# Fitting a Helical Minibinder to a CBS Domain Protein

A surface that mixes exposed hydrocarbon with charged and polar groups poses a double problem: a binder must cover the nonpolar side chains while giving the polar ones either partners or access to water. The target here, a CBS domain-containing protein from Chloroflexota, offers such a surface to an 81-residue minibinder with two helices.

Target sequence: MSLKQELMSERVAHLDLSKFCQVPGGTAVRAALAEMRQSKTNVCLVTEANNLVGILTERDVLTKVATAPENLNVAVDEIMTANPITVTPDISAAEALWLMDDKKFRNLPVVDETGKIMGSMTHQAVISFLAARYPVEVLNRPPRPDQFPRKQEGG

Starting binder sequence: GEEEKFEEVEEFFEELIIIYAPRIIKIISALIKLISSGADAPPIIEFLLDKFIRYLKIVIFLIYEAREYKKKRERERERER

Each candidate is made from the best design so far. All structures and effects on binding come from computation, not experiment.

## 1. I44A

Binder Ile44, early in helix 2, rests against the target's Val65, Ala66, Pro69 and Leu72. Alanine cuts its side chain back to a methyl group.

Predicted binding is far weaker, and the starting design is retained. No reliable bound arrangement emerges, so new contacts cannot be assigned. Alanine is probably too small to cover this nonpolar patch.

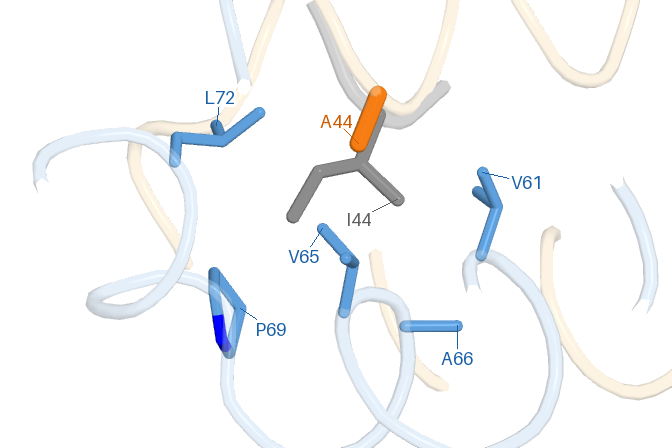
I44A beside target Val65, Ala66, Pro69 and Leu72, with the old side chain gray, the new one orange and target residues blue. Dashes in these pictures mark polar contacts in a single prediction; a bond that most other predictions lack is treated as absent in the text.

## 2. E8I/I44F

Binder Glu8, in helix 1, touches target Ser2 and Leu3 and hydrogen-bonds to the Leu3 backbone. It becomes isoleucine, while Ile44 gives way to phenylalanine at the nonpolar patch.

Predicted affinity falls sharply, and the binder cannot be placed with confidence. Isoleucine's side chain cannot form the hydrogen bond, and a flat ring may fit the patch poorly. Either could be responsible, and neither is kept.

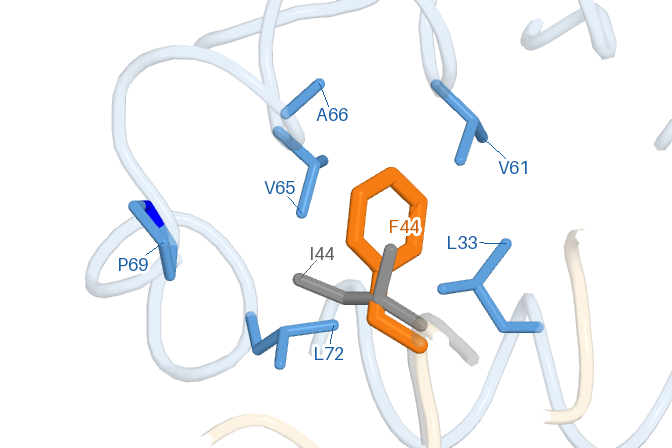
I44F with target Leu33, Val61, Val65, Ala66, Pro69 and Leu72.

## 3. I44Y/Y55Q

Tyrosine now replaces binder Ile44 at the same patch. Farther along helix 2, glutamine replaces Tyr55, which lies against target Glu58 and hydrogen-bonds to it.

This candidate is predicted to bind far worse and is dropped. Its placement is uncertain. Burying a bulky, hydroxyl-bearing ring could be costly, as could removing the ring beside target Glu58.

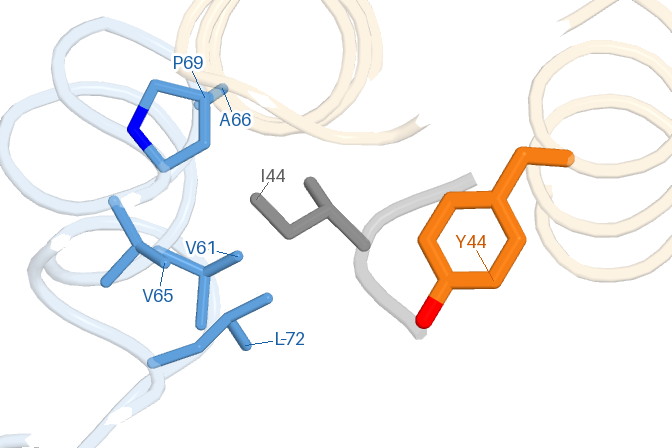
I44Y laid onto the earlier design's pose, near target Val65, Ala66, Pro69 and Leu72.

## 4. K5E/I58W

Binder Lys5, in helix 1, forms a salt bridge with target Glu6, hydrogen-bonds to the Met1 backbone and touches Tyr134. Its charge is reversed, and binder Ile58, which only grazes target Gln124 from helix 2, becomes tryptophan.

The pair is predicted to impair binding, so the starting design stands. The binder sits differently: its Glu5 pairs with target Arg30, touches Pro69 and Leu72 and hydrogen-bonds to Asn73, while its Trp58 hydrogen-bonds to target Glu58. Repulsion from target Glu6 or the bulk of tryptophan may disfavor the original arrangement.

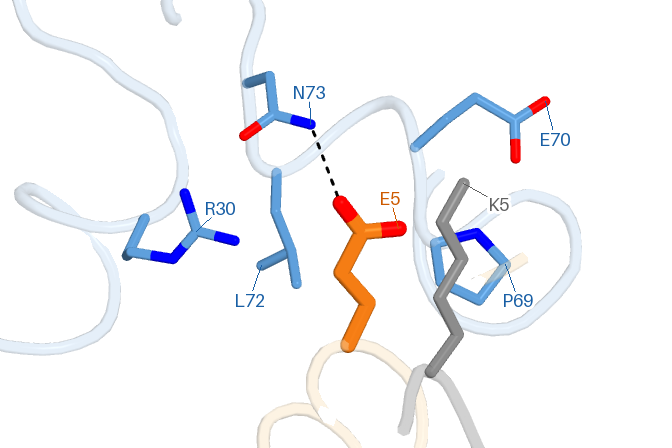
K5E with the old binder laid onto the new pose, near target Arg30, Pro69, Leu72 and Asn73.

## 5. K51Q

Binder Lys51, in helix 2, hydrogen-bonds to a target loop through Asn42 and the backbone of Thr41. Glutamine substitutes a neutral amide for its charged tip.

Predicted affinity rises greatly, making this the best design so far. Gln51 keeps the backbone bond and lies against target Asn42 and Glu58, and binder Phe47 gains contact with target Arg37. A neutral donor probably costs less to bury and avoids repulsion from the target's Arg37 and Lys40.

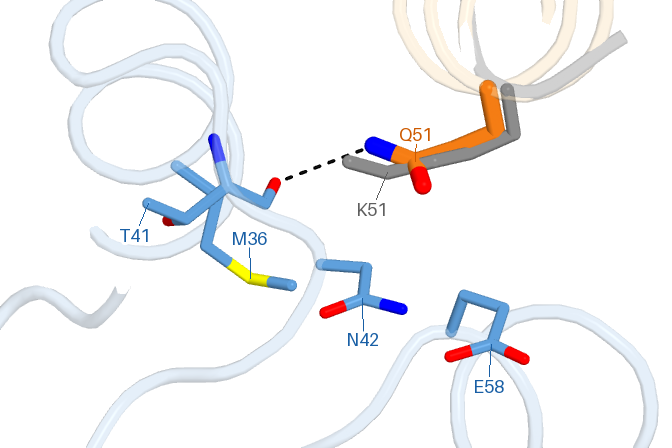
K51Q with target Met36, Thr41, Asn42 and Glu58.

## 6. Y20F/Y69W

Two binder tyrosines are exchanged for other aromatics. Tyr20, in helix 1, hydrogen-bonds to target His123. Tyr69, in helix 2, touches target Tyr134 and Val136 and hydrogen-bonds to the Tyr134 backbone.

Predicted binding is weaker than with K51Q alone, and the pair is discarded. Phe20 meets target His123, Gln124 and Ile127, and Trp69 keeps its predecessor's neighbors, but both hydrogen bonds disappear. At least one hydroxyl may be worth more than the added packing.

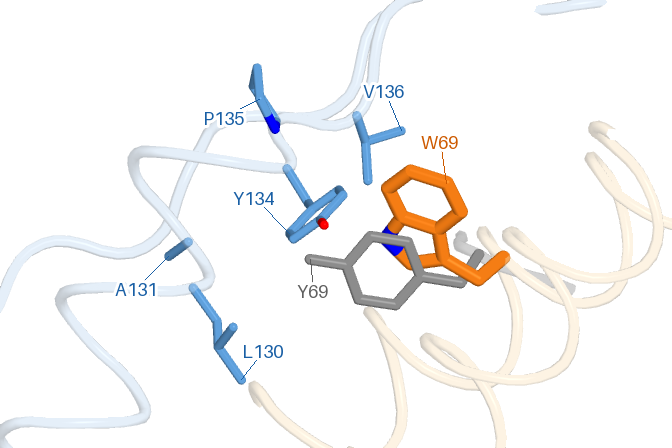
Y69W with target Tyr134, Pro135 and Val136.

## 7. Y55H

In the best design so far, binder Tyr55 hydrogen-bonds to target Asn42 and Glu58. Histidine offers a smaller polar ring.

Predicted affinity is essentially unchanged, and tyrosine stays. His55 hydrogen-bonds to target Glu58 and Arg106, and binder Arg23 gains contact with that glutamate. One set of polar contacts apparently substitutes for another.

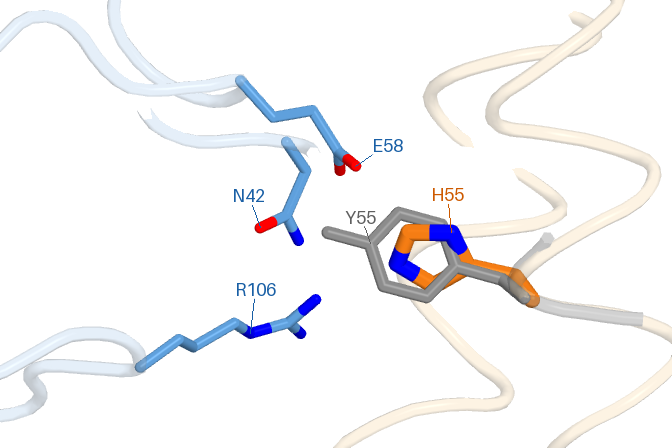
Y55H with target Asn42, Glu58 and Arg106.

## 8. K33E

Binder Lys33, in helix 1, has no lasting contact with the target. Glutamate reverses its charge.

The candidate is predicted to bind about as well and is not adopted. Glu33 also lacks a steady partner, which likely explains why its charge matters little.

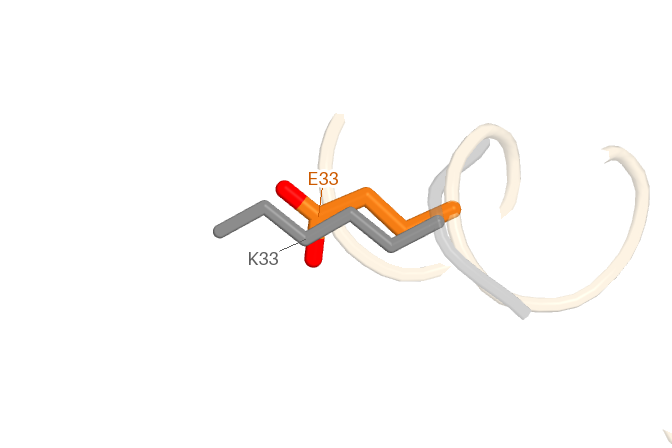
K33E, with no target residue close enough to draw.

## 9. I27V/Y55H

Binder Ile27, in helix 1, leans on target Leu62. It is shortened to valine, while histidine again replaces binder Tyr55 beside target Asn42 and Glu58.

Predicted binding holds roughly level, so K51Q remains the only retained change. Val27 just brushes target Glu58 and Leu62, and His55 hydrogen-bonds to that glutamate. Binder Phe47 loses target Arg37, and binder Gln51 loses its bond to target Thr41. The contacts alone do not explain why these losses are tolerated.

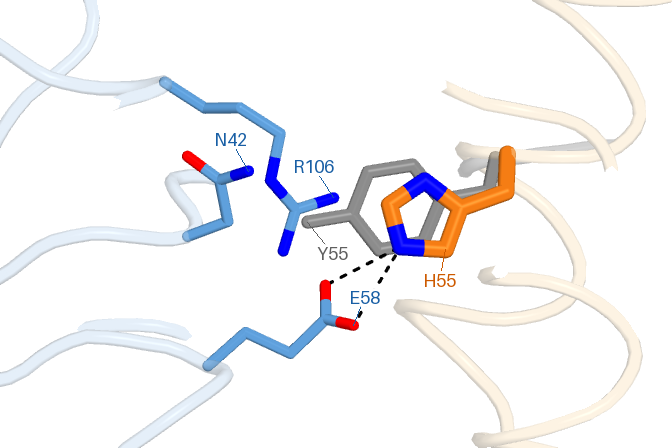
Y55H in this pair, with target Asn42, Glu58 and Arg106.

## 10. Y20R/I44R

Arginine replaces both binder Tyr20, the partner of target His123, and binder Ile44, which covers the patch around target Val65.

Predicted affinity decreases steeply, and the candidate, which has no dependable bound structure, is set aside. A charge on the nonpolar patch is a plausible cause, although losing the tyrosine may contribute.

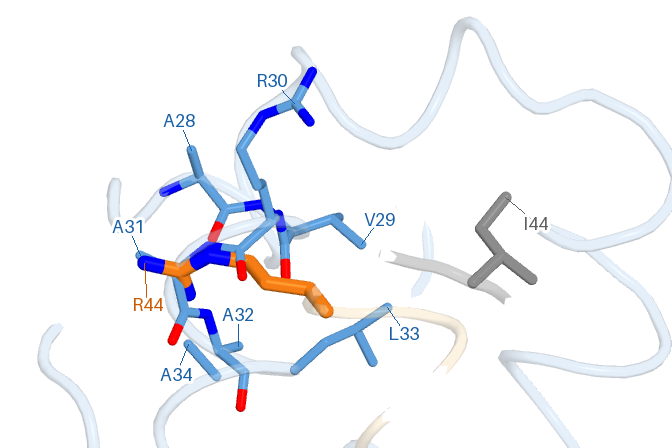
I44R laid onto the earlier design's pose, with target residues Ala28 through Ala34.

## 11. E8L/L34I

Leucine replaces binder Glu8, which hydrogen-bonds to the backbone of target Leu3. Also in helix 1, Leu34, touching target Ala66, becomes isoleucine.

Together they are predicted to impair binding, and neither is kept. Ile34 still meets target Ala66, but Leu8 only skims target Met1, and binder Gln51 loses its bond to target Thr41. The missing glutamate hydrogen bond is a reasonable suspect, consistent with candidate 2, though neither candidate isolates it.

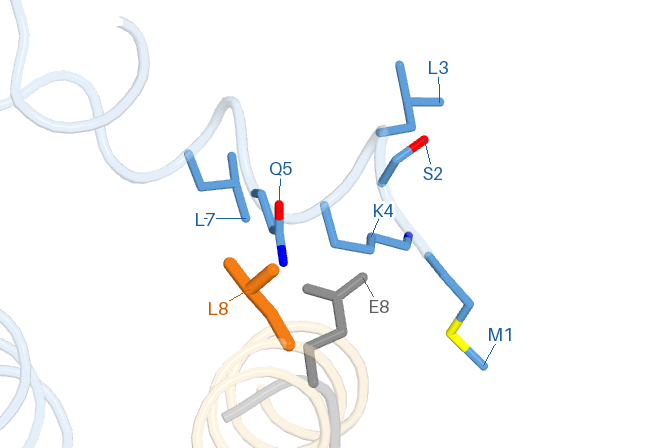
E8L with target Met1, Ser2 and Leu3.

## 12. L62I

Binder Leu62, in helix 2, contacts target Ile127. Isoleucine moves the side-chain branch closer to the backbone.

Predicted affinity falls, and leucine is retained. Ile62 still touches target Ile127, and binder Ile19 gains contact with target His123, so the contacts offer no clear explanation. The new branching may suit the helix less well.

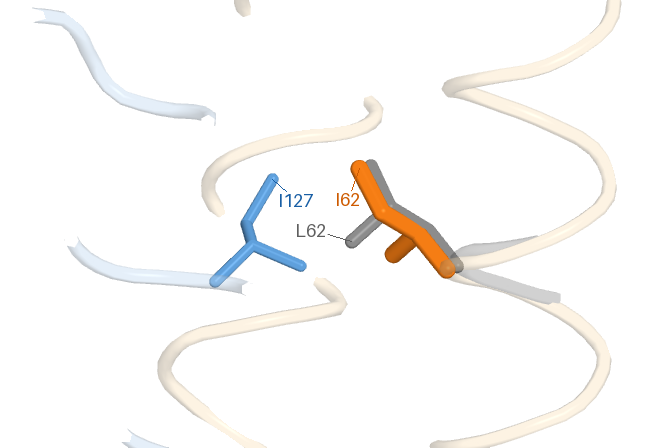
L62I with target Ile127.

## 13. F6M

Binder Phe6, in helix 1, lies against target Tyr134. Methionine trades its ring for a flexible chain.

Predicted binding is much the same, and phenylalanine stays. Met6 makes no persistent target contact, suggesting that the ring contact contributes little.

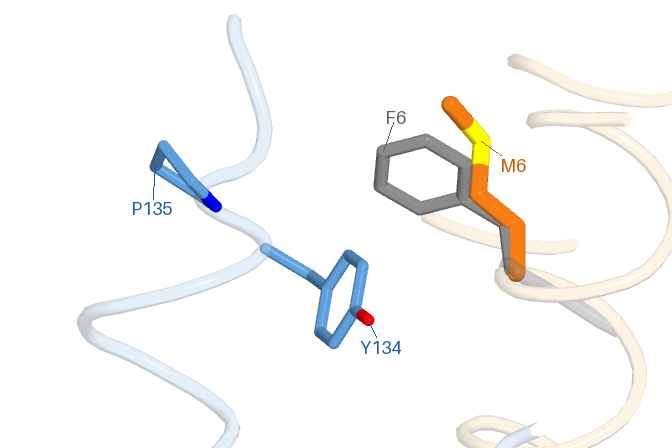
F6M with target Tyr134 and Pro135.

## 14. V9Y/F13V

These changes redistribute bulk along one face of helix 1. Binder Val9 touches target Leu3, Leu130 and Tyr134, while binder Phe13, a turn away, covers target Ile127 and Leu130.

The result is predicted to bind much worse and is rejected. Tyr9 reaches target Leu3 and Leu130 but not Tyr134, and Val13 has no steady contact. A gap left by phenylalanine, an awkward fit for tyrosine, or both could account for the loss.

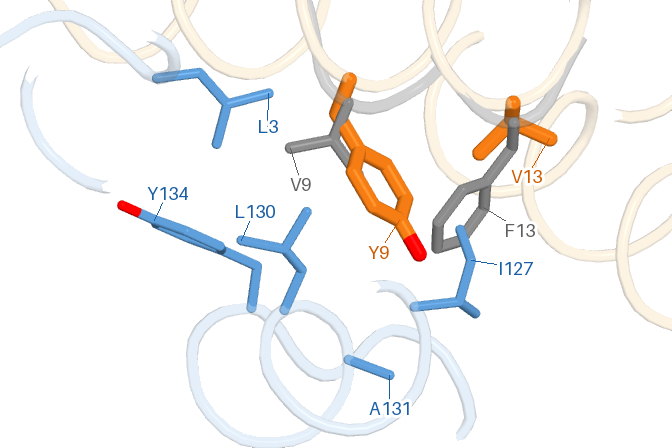
V9Y/F13V with target Leu3, Ile127, Leu130 and Tyr134.

## 15. G1S/V9L

Binder Gly1, at the chain's start and without a stable target contact, becomes serine. Binder Val9, among target Leu3, Leu130 and Tyr134, becomes leucine.

Predicted affinity increases, and both changes join K51Q in the best design so far. Ser1 finds no regular partner, while Leu9 keeps valine's neighbors. Binder Lys72 gains target Val136, and binder Phe6 loses target Tyr134. Leucine may fill the space better and favor the helix, but its effect is not separated from serine's.

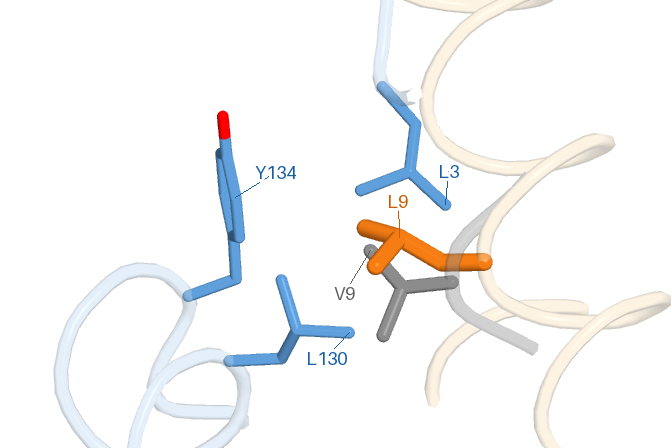
V9L with target Leu3, Leu130 and Tyr134.

## 16. I27V/E65M

Valine again replaces binder Ile27 beside target Leu62. In helix 2, methionine replaces binder Glu65, which rests on target Val136.

The combination is predicted to improve binding, and both changes are carried forward. Met65 contacts target Ala131 as well as Val136, whereas Val27 makes only glancing contact. Binder Arg23 also no longer sits near the like charge of target Arg59. Methionine plausibly suits its nonpolar neighbors better than glutamate, although E65M is never tested alone.

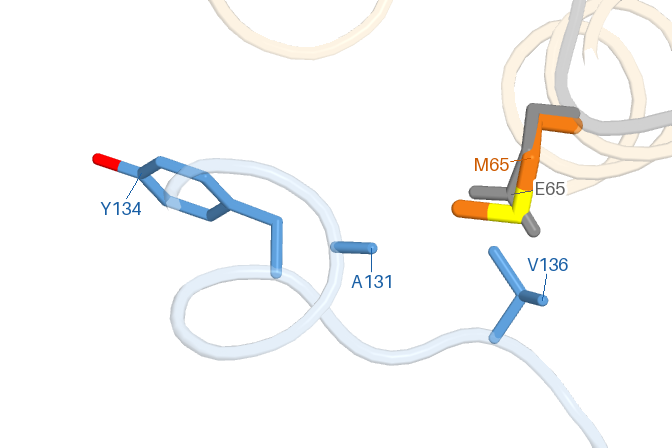
E65M with target Ala131, Tyr134 and Val136.

## What the target asks of a binder

The best design overall is candidate 16, carrying G1S/V9L/I27V/K51Q/E65M. Its predicted binding is far stronger than the starting design's, and its interface is modelled with confidence.

Final binder sequence: SEEEKFEELEEFFEELIIIYAPRIIKVISALIKLISSGADAPPIIEFLLDQFIRYLKIVIFLIYMAREYKKKRERERERER

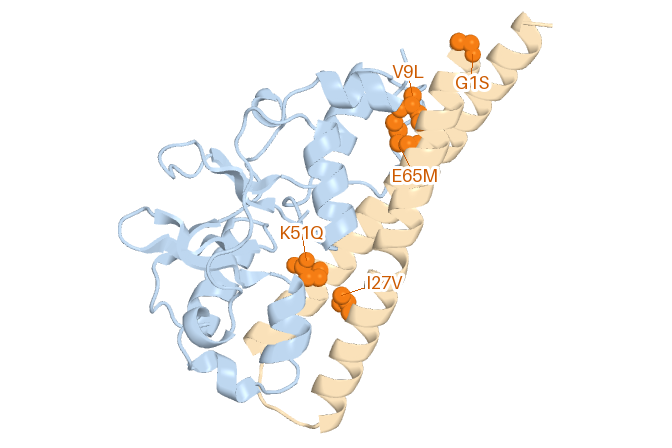
The final complex, with the target pale blue, the binder pale orange and side chains that differ from the start as orange spheres.

The predictions favor closely fitted nonpolar side chains in two regions. Binder Ile44 covers the patch around target Val65, with binder Phe47 alongside. Binder Leu9, Phe12, Phe13, Leu62 and Met65 cover the surface formed by target Leu3, Ile127, Leu130, Ala131 and Val136. The roles of Phe12 and Phe47 rest on modelled contacts alone.

Among the binder's polar positions, the clearest preference is for neutral glutamine over lysine at 51. Paired changes also suggest keeping the hydrogen-bonding Lys5, Glu8, Tyr20 and Tyr69. Position 55 accepts tyrosine or histidine, and positions 6, 27 and 33 tolerate the replacements tried.

The predictions argue against shrinking binder Ile44 or swapping binder Leu62 for isoleucine. With less certainty, they also disfavor an aromatic or charged residue at 44, tyrosine at 9 combined with valine at 13, and nonpolar replacements for side chains that hydrogen-bond to the target's backbone.